Side-chain swaps in an antibody Fv against a helix-turn-helix protein

The target, an HTH cro/C1-type domain-containing protein from Paenibacillaceae (possibly a single domain of it): MHIGRCLLPEILKELNWTQQDLADKTGISRSHIADICRKRYVTMSLPTALKVAFATGRPVESLYEIFYDEEESR

The starting antibody Fv: VH: EVQLVESGAEVVKPGASVKMSCKASGYISSNSISHWIKQTPGQGLEWIGAILPIVDLTSYTQKFKVKATLTSDKSSSTAYMQLSSLTSEDSAVYFCARSNVFRPPFIRYWGQGTSVTVSS VL: DIVMTQSPASLTVSLGQRATISCRASKSLSLSSKNELHWYQQRPGQPPKLLIYLASNLASGVPARFNGSGSGTDFTLNIHPVEEEDAATYYCQHSRYFPLTFGSGTKLEIK

Computed backbone of the complex, before any changes:
């Protein structure tokens, strides 16, 4: 299993939220959220992931693309 | 095995406040979201709000933003809800509940309910 | 906020027959290829109990006579064959985002 790109831009679009809306709900600076959205292959810290997951109502694992090895997918 | 044990029934006068508790027995993951749900006879279930203690975030239904305050004590695995400025409309059974932040918020664990009666 | 409309408000079903309960959401509950709709059973004097999660998955210990189906905005709970212990109130709940909201409930009586 390996982690692909961050899906936060797609999540915000689906929720019809701005980056500022997420900043307000999480206490994370808007500039940090913009950075997360732009640097799609950089992981976020566990505390940040928990805040984003709680605010969006999504599982933490849904914040990134997840690829399973062929052996794991069988 | 996880069990949620809520504090006992409350009978209070209008204008008072109450603070109820919900303690988990057994092992509780730090990724647990604590929820509070109001039930009145004939009105069904209303979600009041939730708290994720590990990151100190809360979320409330707008109706309850002024009425309810959610807090927690991580060291004792206890969630609290305070209801303020009580009226007869606040007479209800209040459930605490838990979900996992790593999964969609469906609720597997429910407390037994705390009955609050507001009488003059 | 997502409004959950549940029907009927009550129904009476003969033992061994089919009970059908519907739940409609004001917005699609499909999120990341999952339908974030859950069903609860509440017997008198008890807390709610998780029955079905993610539209169609039976919770642990729930009999196979319970079946959830639907997608998007329209969901159905079927109970067949109905047993005496199924007399309860049933609620749907979405988990798309906060605030979570519940349907108004359906009281099932057995005749």
């Amino acid at each position: 299993m390996h982690i692909g790109r961050c899906l936060l831009p797609e999540i915000l679009k689906e929720l019809n939220w701005t980056q500022q809306d997420l900043a307000d709900k999480t206490g994370i600076s808007r500039s940090h959220i913009a950075d997360i959205c732009r640097k799609r292959y950089v992981t976020m810290s566990l505390p940040t992931a928990l805040k984003v997951a709680f605010a969006t109502g999504r599982p933490v694992e849904s914040l990134y693309e997840i690829f399973y090895d062929e052996e794991e997918s069988r | 095995e996880v069990q949620l044990v809520e504090s006992g029934a409350e009978v209070v006068k209008p204008g008072a406040s109450v603070k109820m508790s919900c303690k988990a027995s057994g092992y509780i993951s730090s990724n647990s979201i604590s929820h509070w749900i109001k039930q009145t006879p004939g009105q069904g279930l209303e979600w009041i709000g939730a708290i994720l203690p590990i990151v100190d975030l809360t979320s409330y239904t707008q109706k309850f933003k002024v009425k309810a305050t959610l807090t927690s004590d991580k060291s004792s695995s206890t969630a609290y809800m305070q209801l303020s400025s009580l009226t007869s409309e606040d007479s209800a059974v209040y459930f605490c509940a838990r979900s996992n932040v790593f999964r969609p918020p469906f609720i597997r664990y429910w407390g037994q309910g705390t009955s609050v009666t507001v009488s003059s | 906020d997502i409004v959950m409309t549940q029907s009927p408000a009550s129904l009476t079903v003969s033992l061994g027959q089919r009970a059908t309960i519907s739940c409609r959401a004001s917005k699609s509950l499909s999120l990341s290829s999952k339908n974030e709709l859950h069903w609860y059973q509440q017997r008198p004097g008890q807390p709610p109990k998780l029955l079905i999660y993610l539209a169609s998955n039976l919770a642990s210990g729930v009999p196979a006579r319970f079946n959830g189906s639907g997608s998007g905005t329209d969901f159905t709970l079927n109970i067949h064959p109905v047993e005496e212990e199924d007399a309860a109130t049933y609620y749907c709940q979405h988990s798309r985002y906060f605030p979570l909201t519940f349907g108004s409930g359906t009281k099932l009586e057995i005749k």

The site centred on a target helix bearing L50, K51 and F54, ringed by heavy-chain loops. CDR-H3 also reached P59 and V60, while the light chain met E14, L15 and R58. Antibody residues carry H: for heavy or L: for light and are numbered sequentially along each chain, and target residues have no prefix. All structures and outcomes here were computed, and none was measured. Each variant made one swap in the running best, initially the starting design, and was compared with it.

The first swap, L to N at position H:57 in CDR-H2, had a negative predicted effect. Leucine had rested against T26, K51 and F54. Asparagine kept F54 and hydrogen-bonded to the backbone of K25, but that polar contact apparently did not repay the lost packing.

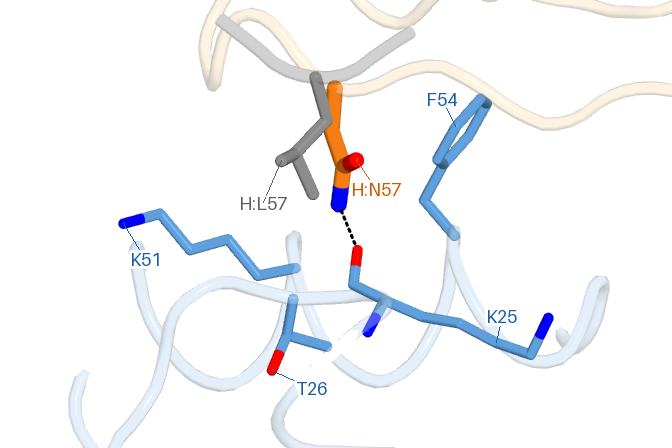
L to N at position H:57 near K25, T26, K51 and F54, with the old side chain gray, the new one orange and target residues blue. Dashes in these pictures mark polar contacts in a single prediction; the text follows the consensus of the predictions, so the two can differ.

With I to P at position H:51, the variant scored far below the running best. Isoleucine had only grazed F54, yet with proline the model found no reliable placement for the antibody. Proline restricts the backbone and lacks an amide hydrogen, so it may have distorted the base of CDR-H2.

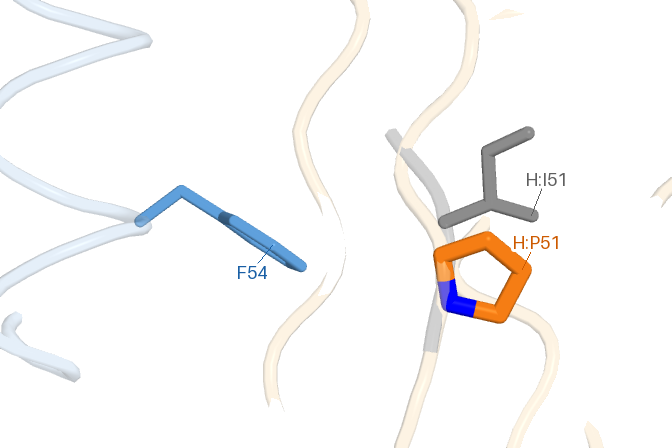
I to P at position H:51, beside target F54.

Swapping L to W at position H:52 made binding less likely, by the model. Tryptophan kept leucine's contact with F54 and added L50, but H:P104 lost touch with P59. The bulky ring may have gained its contact at the expense of CDR-H3.

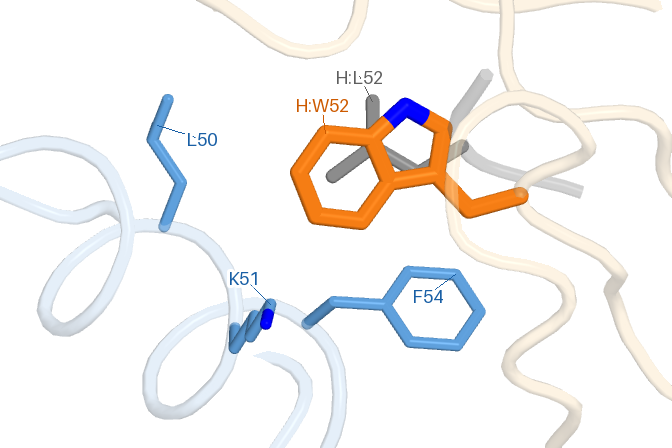
L to W at position H:52, with target L50, K51 and F54.

The predicted effect of L to W at position H:57 was strongly negative. Leucine's contacts with T26, K51 and F54 gave way to a complex too uncertain to interpret. The large, rigid indole was plausibly more than this space could hold.

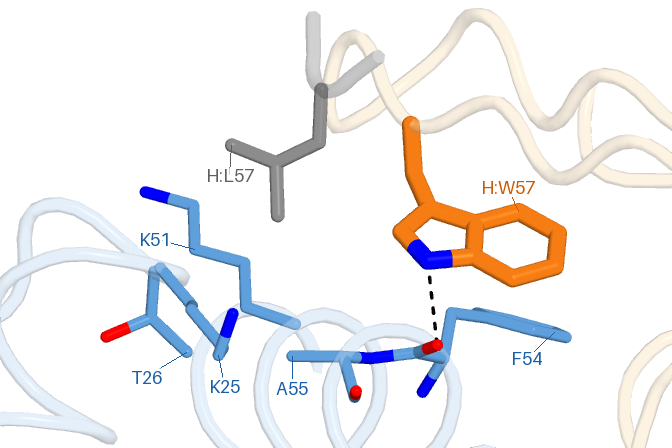
L to W at position H:57, amid target T26, K51 and F54.

L to V at position H:57 scored below the running best. Valine still touched F54 but missed T26 and K51. Being hydrophobic was evidently insufficient here, and leucine's extra length seemed to matter.

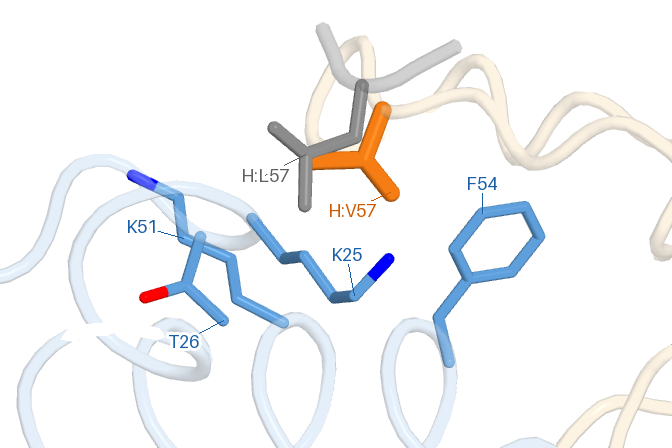
L to V at position H:57, shown with target T26, K51 and F54.

A variant with A to L at position H:50 was far less likely to bind, by the model. Alanine's methyl group had sat against F54, and with leucine no dependable binding arrangement emerged. A small side chain here probably left the room that the target's ring needed.

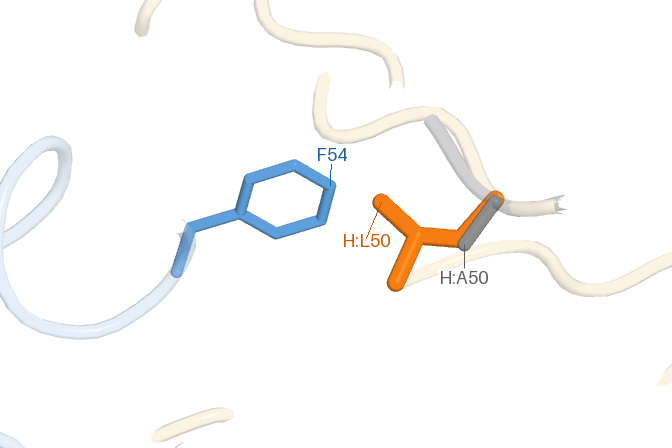
A to L at position H:50 near target F54, with the variant laid onto the earlier design's pose.

In CDR-H3, F to I at position H:102 left the prediction about level. Phenylalanine had lain against L50 and V60, whereas the isoleucine residue formed a backbone-to-backbone hydrogen bond with V60. L:R96 also gained a backbone hydrogen bond with R58. The new bonds may have offset the lost packing, and the swap was not kept.

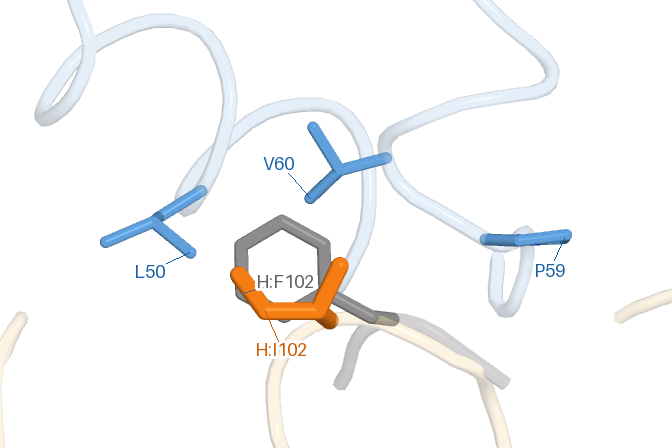
F to I at position H:102, with target L50, P59 and V60.

In CDR-L3, R to Y at position L:96 had a positive predicted effect. Arginine had formed a salt bridge with E14. Tyrosine hydrogen-bonded to that glutamate and lay against both E14 and R58, while L:L31 gained S62 and H:P104 lost P59. The ring likely helped by adding packing while keeping a polar link, and it removed a positive charge near R58. This variant became the running best, carrying L:Y96 forward.

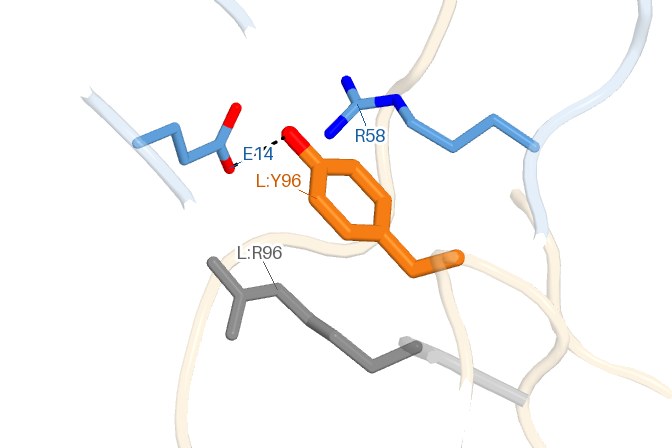
R to Y at position L:96, beside target E14 and R58.

Binding became less likely, by the model, with F to Y at position L:98. Phenylalanine had touched F54 and G57, and tyrosine retained only F54. H:L52 and H:I54 gained contact with L50, but L:L31 lost S62 and L:Y96 lost R58. Accommodating the hydroxyl may have shifted the light chain away from the target.

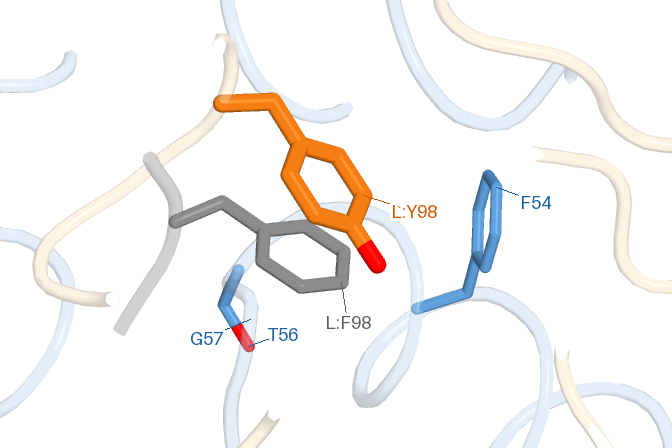
F to Y at position L:98, near target F54, T56 and G57.

V to G at position H:55 scored about the same as the running best. Valine had covered L50 and K51, while glycine made no lasting contact. Other residues seemed to compensate: H:L52 reached K51, H:P104 reached A53, and H:F102 formed a backbone-to-backbone hydrogen bond with V60. Valine stayed.

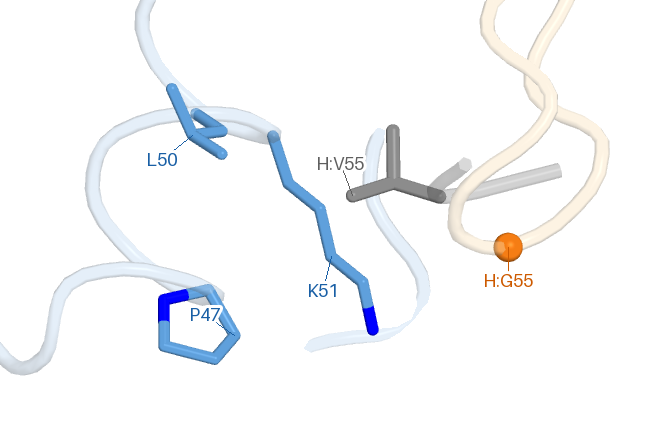
V to G at position H:55, with target P47, L50 and K51.

For L to F at position H:57, the predicted effect was negative. Phenylalanine met T26, K51 and F54 just as leucine had, and CDR-H3 gained contacts with A53, F54 and the V60 backbone. However, H:V55 lost L50 and K51, and L:Y96 lost R58. The ring perhaps fitted only by displacing other contacts, which suggested that this position needed leucine's shape as well as its reach.

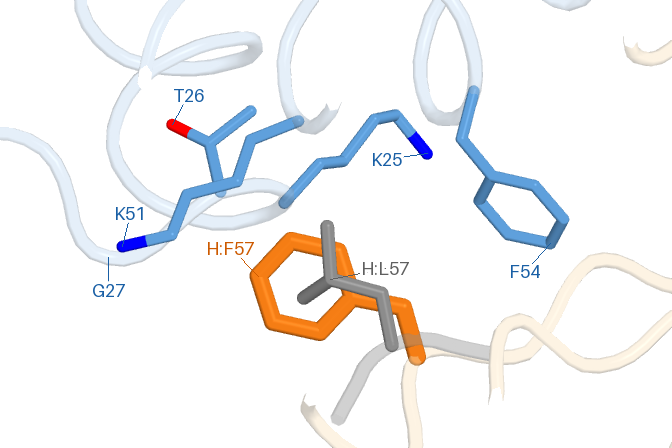
L to F at position H:57, among target T26, K51 and F54.

Y to L at position L:96 scored far below the running best. Tyrosine's hydrogen bond to E14 and its packing with E14 and R58 disappeared, leaving leucine merely brushing T56, G57 and R58. H:P104 regained P59, and L:L31 lost S62. A shorter, purely nonpolar side chain seemed poorly suited to these charged neighbours.

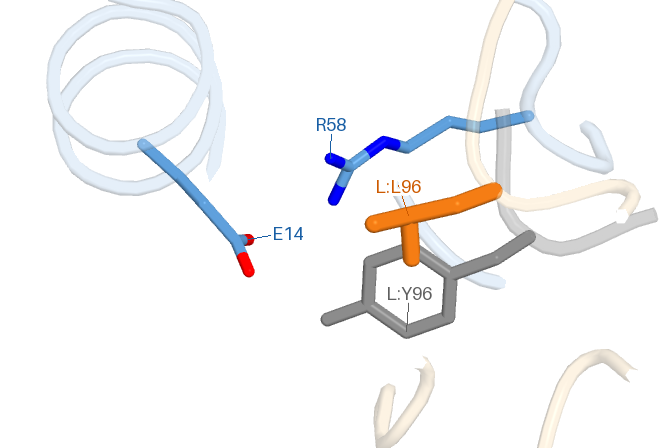
Y to L at position L:96, next to target E14 and R58.

The prediction hardly moved with P to Y at position H:105. Proline had touched P59, whereas tyrosine settled against G57 and R58 and hydrogen-bonded to the R58 backbone. This looked like an even trade along the same target loop, and proline was retained.

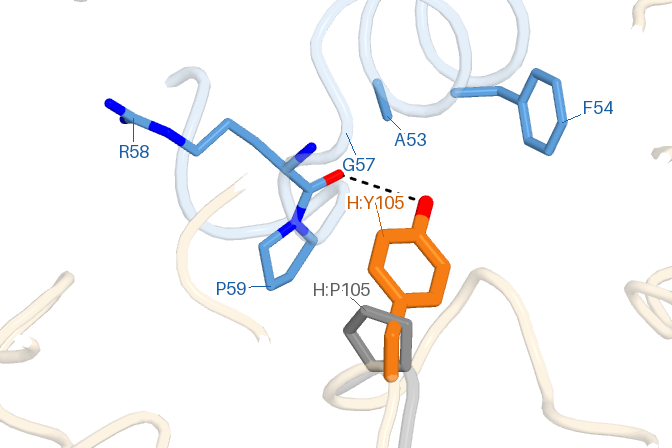
P to Y at position H:105, alongside target G57, R58 and P59.

Y to N at position L:96 left the antibody less likely to bind, by the model. Asparagine only skimmed G57 and R58 and missed tyrosine's partner E14, and a salt bridge between L:K27 and E14 also vanished. Polarity alone was apparently not enough, since only the longer arginine and tyrosine had reached the glutamate.

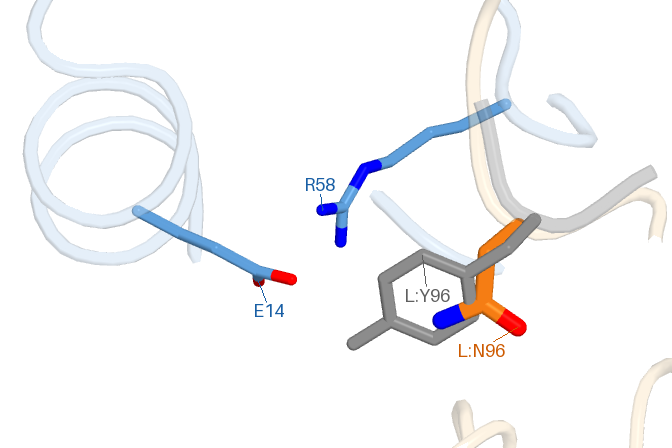
Y to N at position L:96, shown with target E14 and R58.

The predicted effect of F to I at position L:98 was roughly neutral. Isoleucine exchanged the contacts with F54 and G57 for W17 and T56, adding a backbone-to-backbone hydrogen bond with T56. The position thus seemed to tolerate another nonpolar side chain better than tyrosine. The running best kept phenylalanine.

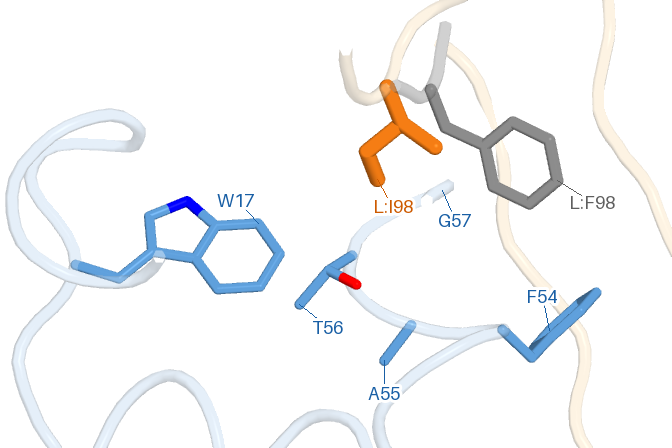
F to I at position L:98, near target W17, F54, T56 and G57.

With V to I at position H:101, the variant scored above the running best and replaced it. Valine had touched only L50. Isoleucine, longer by one carbon, contacted L50, A53, F54 and V60, and its backbone hydrogen-bonded to that of V60. Fuller occupation of this hydrophobic patch was the likely reason, since similar bonds from H:102 had appeared in variants that did not improve.

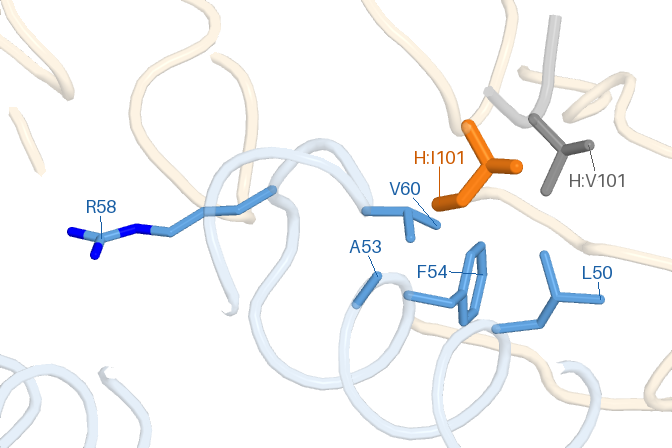
V to I at position H:101, among target L50, A53, F54 and V60.

L to F at position H:52 had a negative predicted effect. Like tryptophan, phenylalanine added L50 to leucine's contact with F54, and again CDR-H3 gave something up, this time the packing of H:I101 against V60. Both results suggested that an aromatic ring here competed with the neighbouring loop.

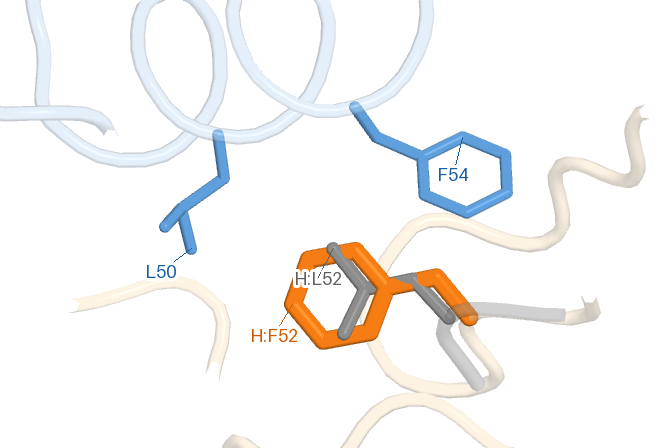
L to F at position H:52, beside target L50 and F54.

The best design overall combined R to Y at position L:96 with V to I at position H:101. It was far more likely to bind than the start, by the model, although its predicted interface was only moderately confident.

Its sequence: VH: EVQLVESGAEVVKPGASVKMSCKASGYISSNSISHWIKQTPGQGLEWIGAILPIVDLTSYTQKFKVKATLTSDKSSSTAYMQLSSLTSEDSAVYFCARSNIFRPPFIRYWGQGTSVTVSS VL: DIVMTQSPASLTVSLGQRATISCRASKSLSLSSKNELHWYQQRPGQPPKLLIYLASNLASGVPARFNGSGSGTDFTLNIHPVEEEDAATYYCQHSYYFPLTFGSGTKLEIK

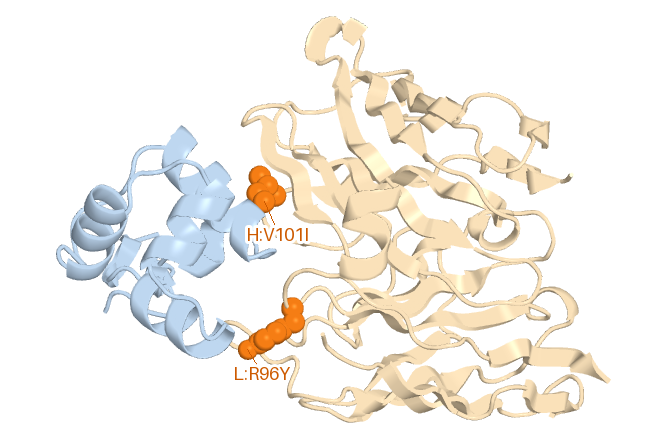
The whole final complex, with the target pale blue, the antibody pale orange and the side chains changed at L:96 and H:101 as orange spheres.

The predictions favored a close hydrophobic fit around target F54 and L50. F54 was enclosed by H:I33, H:A50, H:L52, H:L57, H:S59, H:I101 and L:F98. Within that ring, the preferred side chains were small at H:50, leucine at H:52 and H:57, isoleucine at H:101 to span the patch from L50 to V60, and nonpolar at L:98. At the charged edge formed by E14 and R58, the model preferred tyrosine at L:96, which could both pack and hydrogen-bond. H:55, H:102 and H:105 each tolerated the one alternative tried.

The predictions argued against extra bulk at H:50, proline at H:51, aromatic rings at H:52 or H:57, shorter side chains at H:57 or L:96, and tyrosine at L:98. Above all, they favored side chains that filled the available space while keeping a polar link to E14 and leaving the neighbouring loops in contact with the target.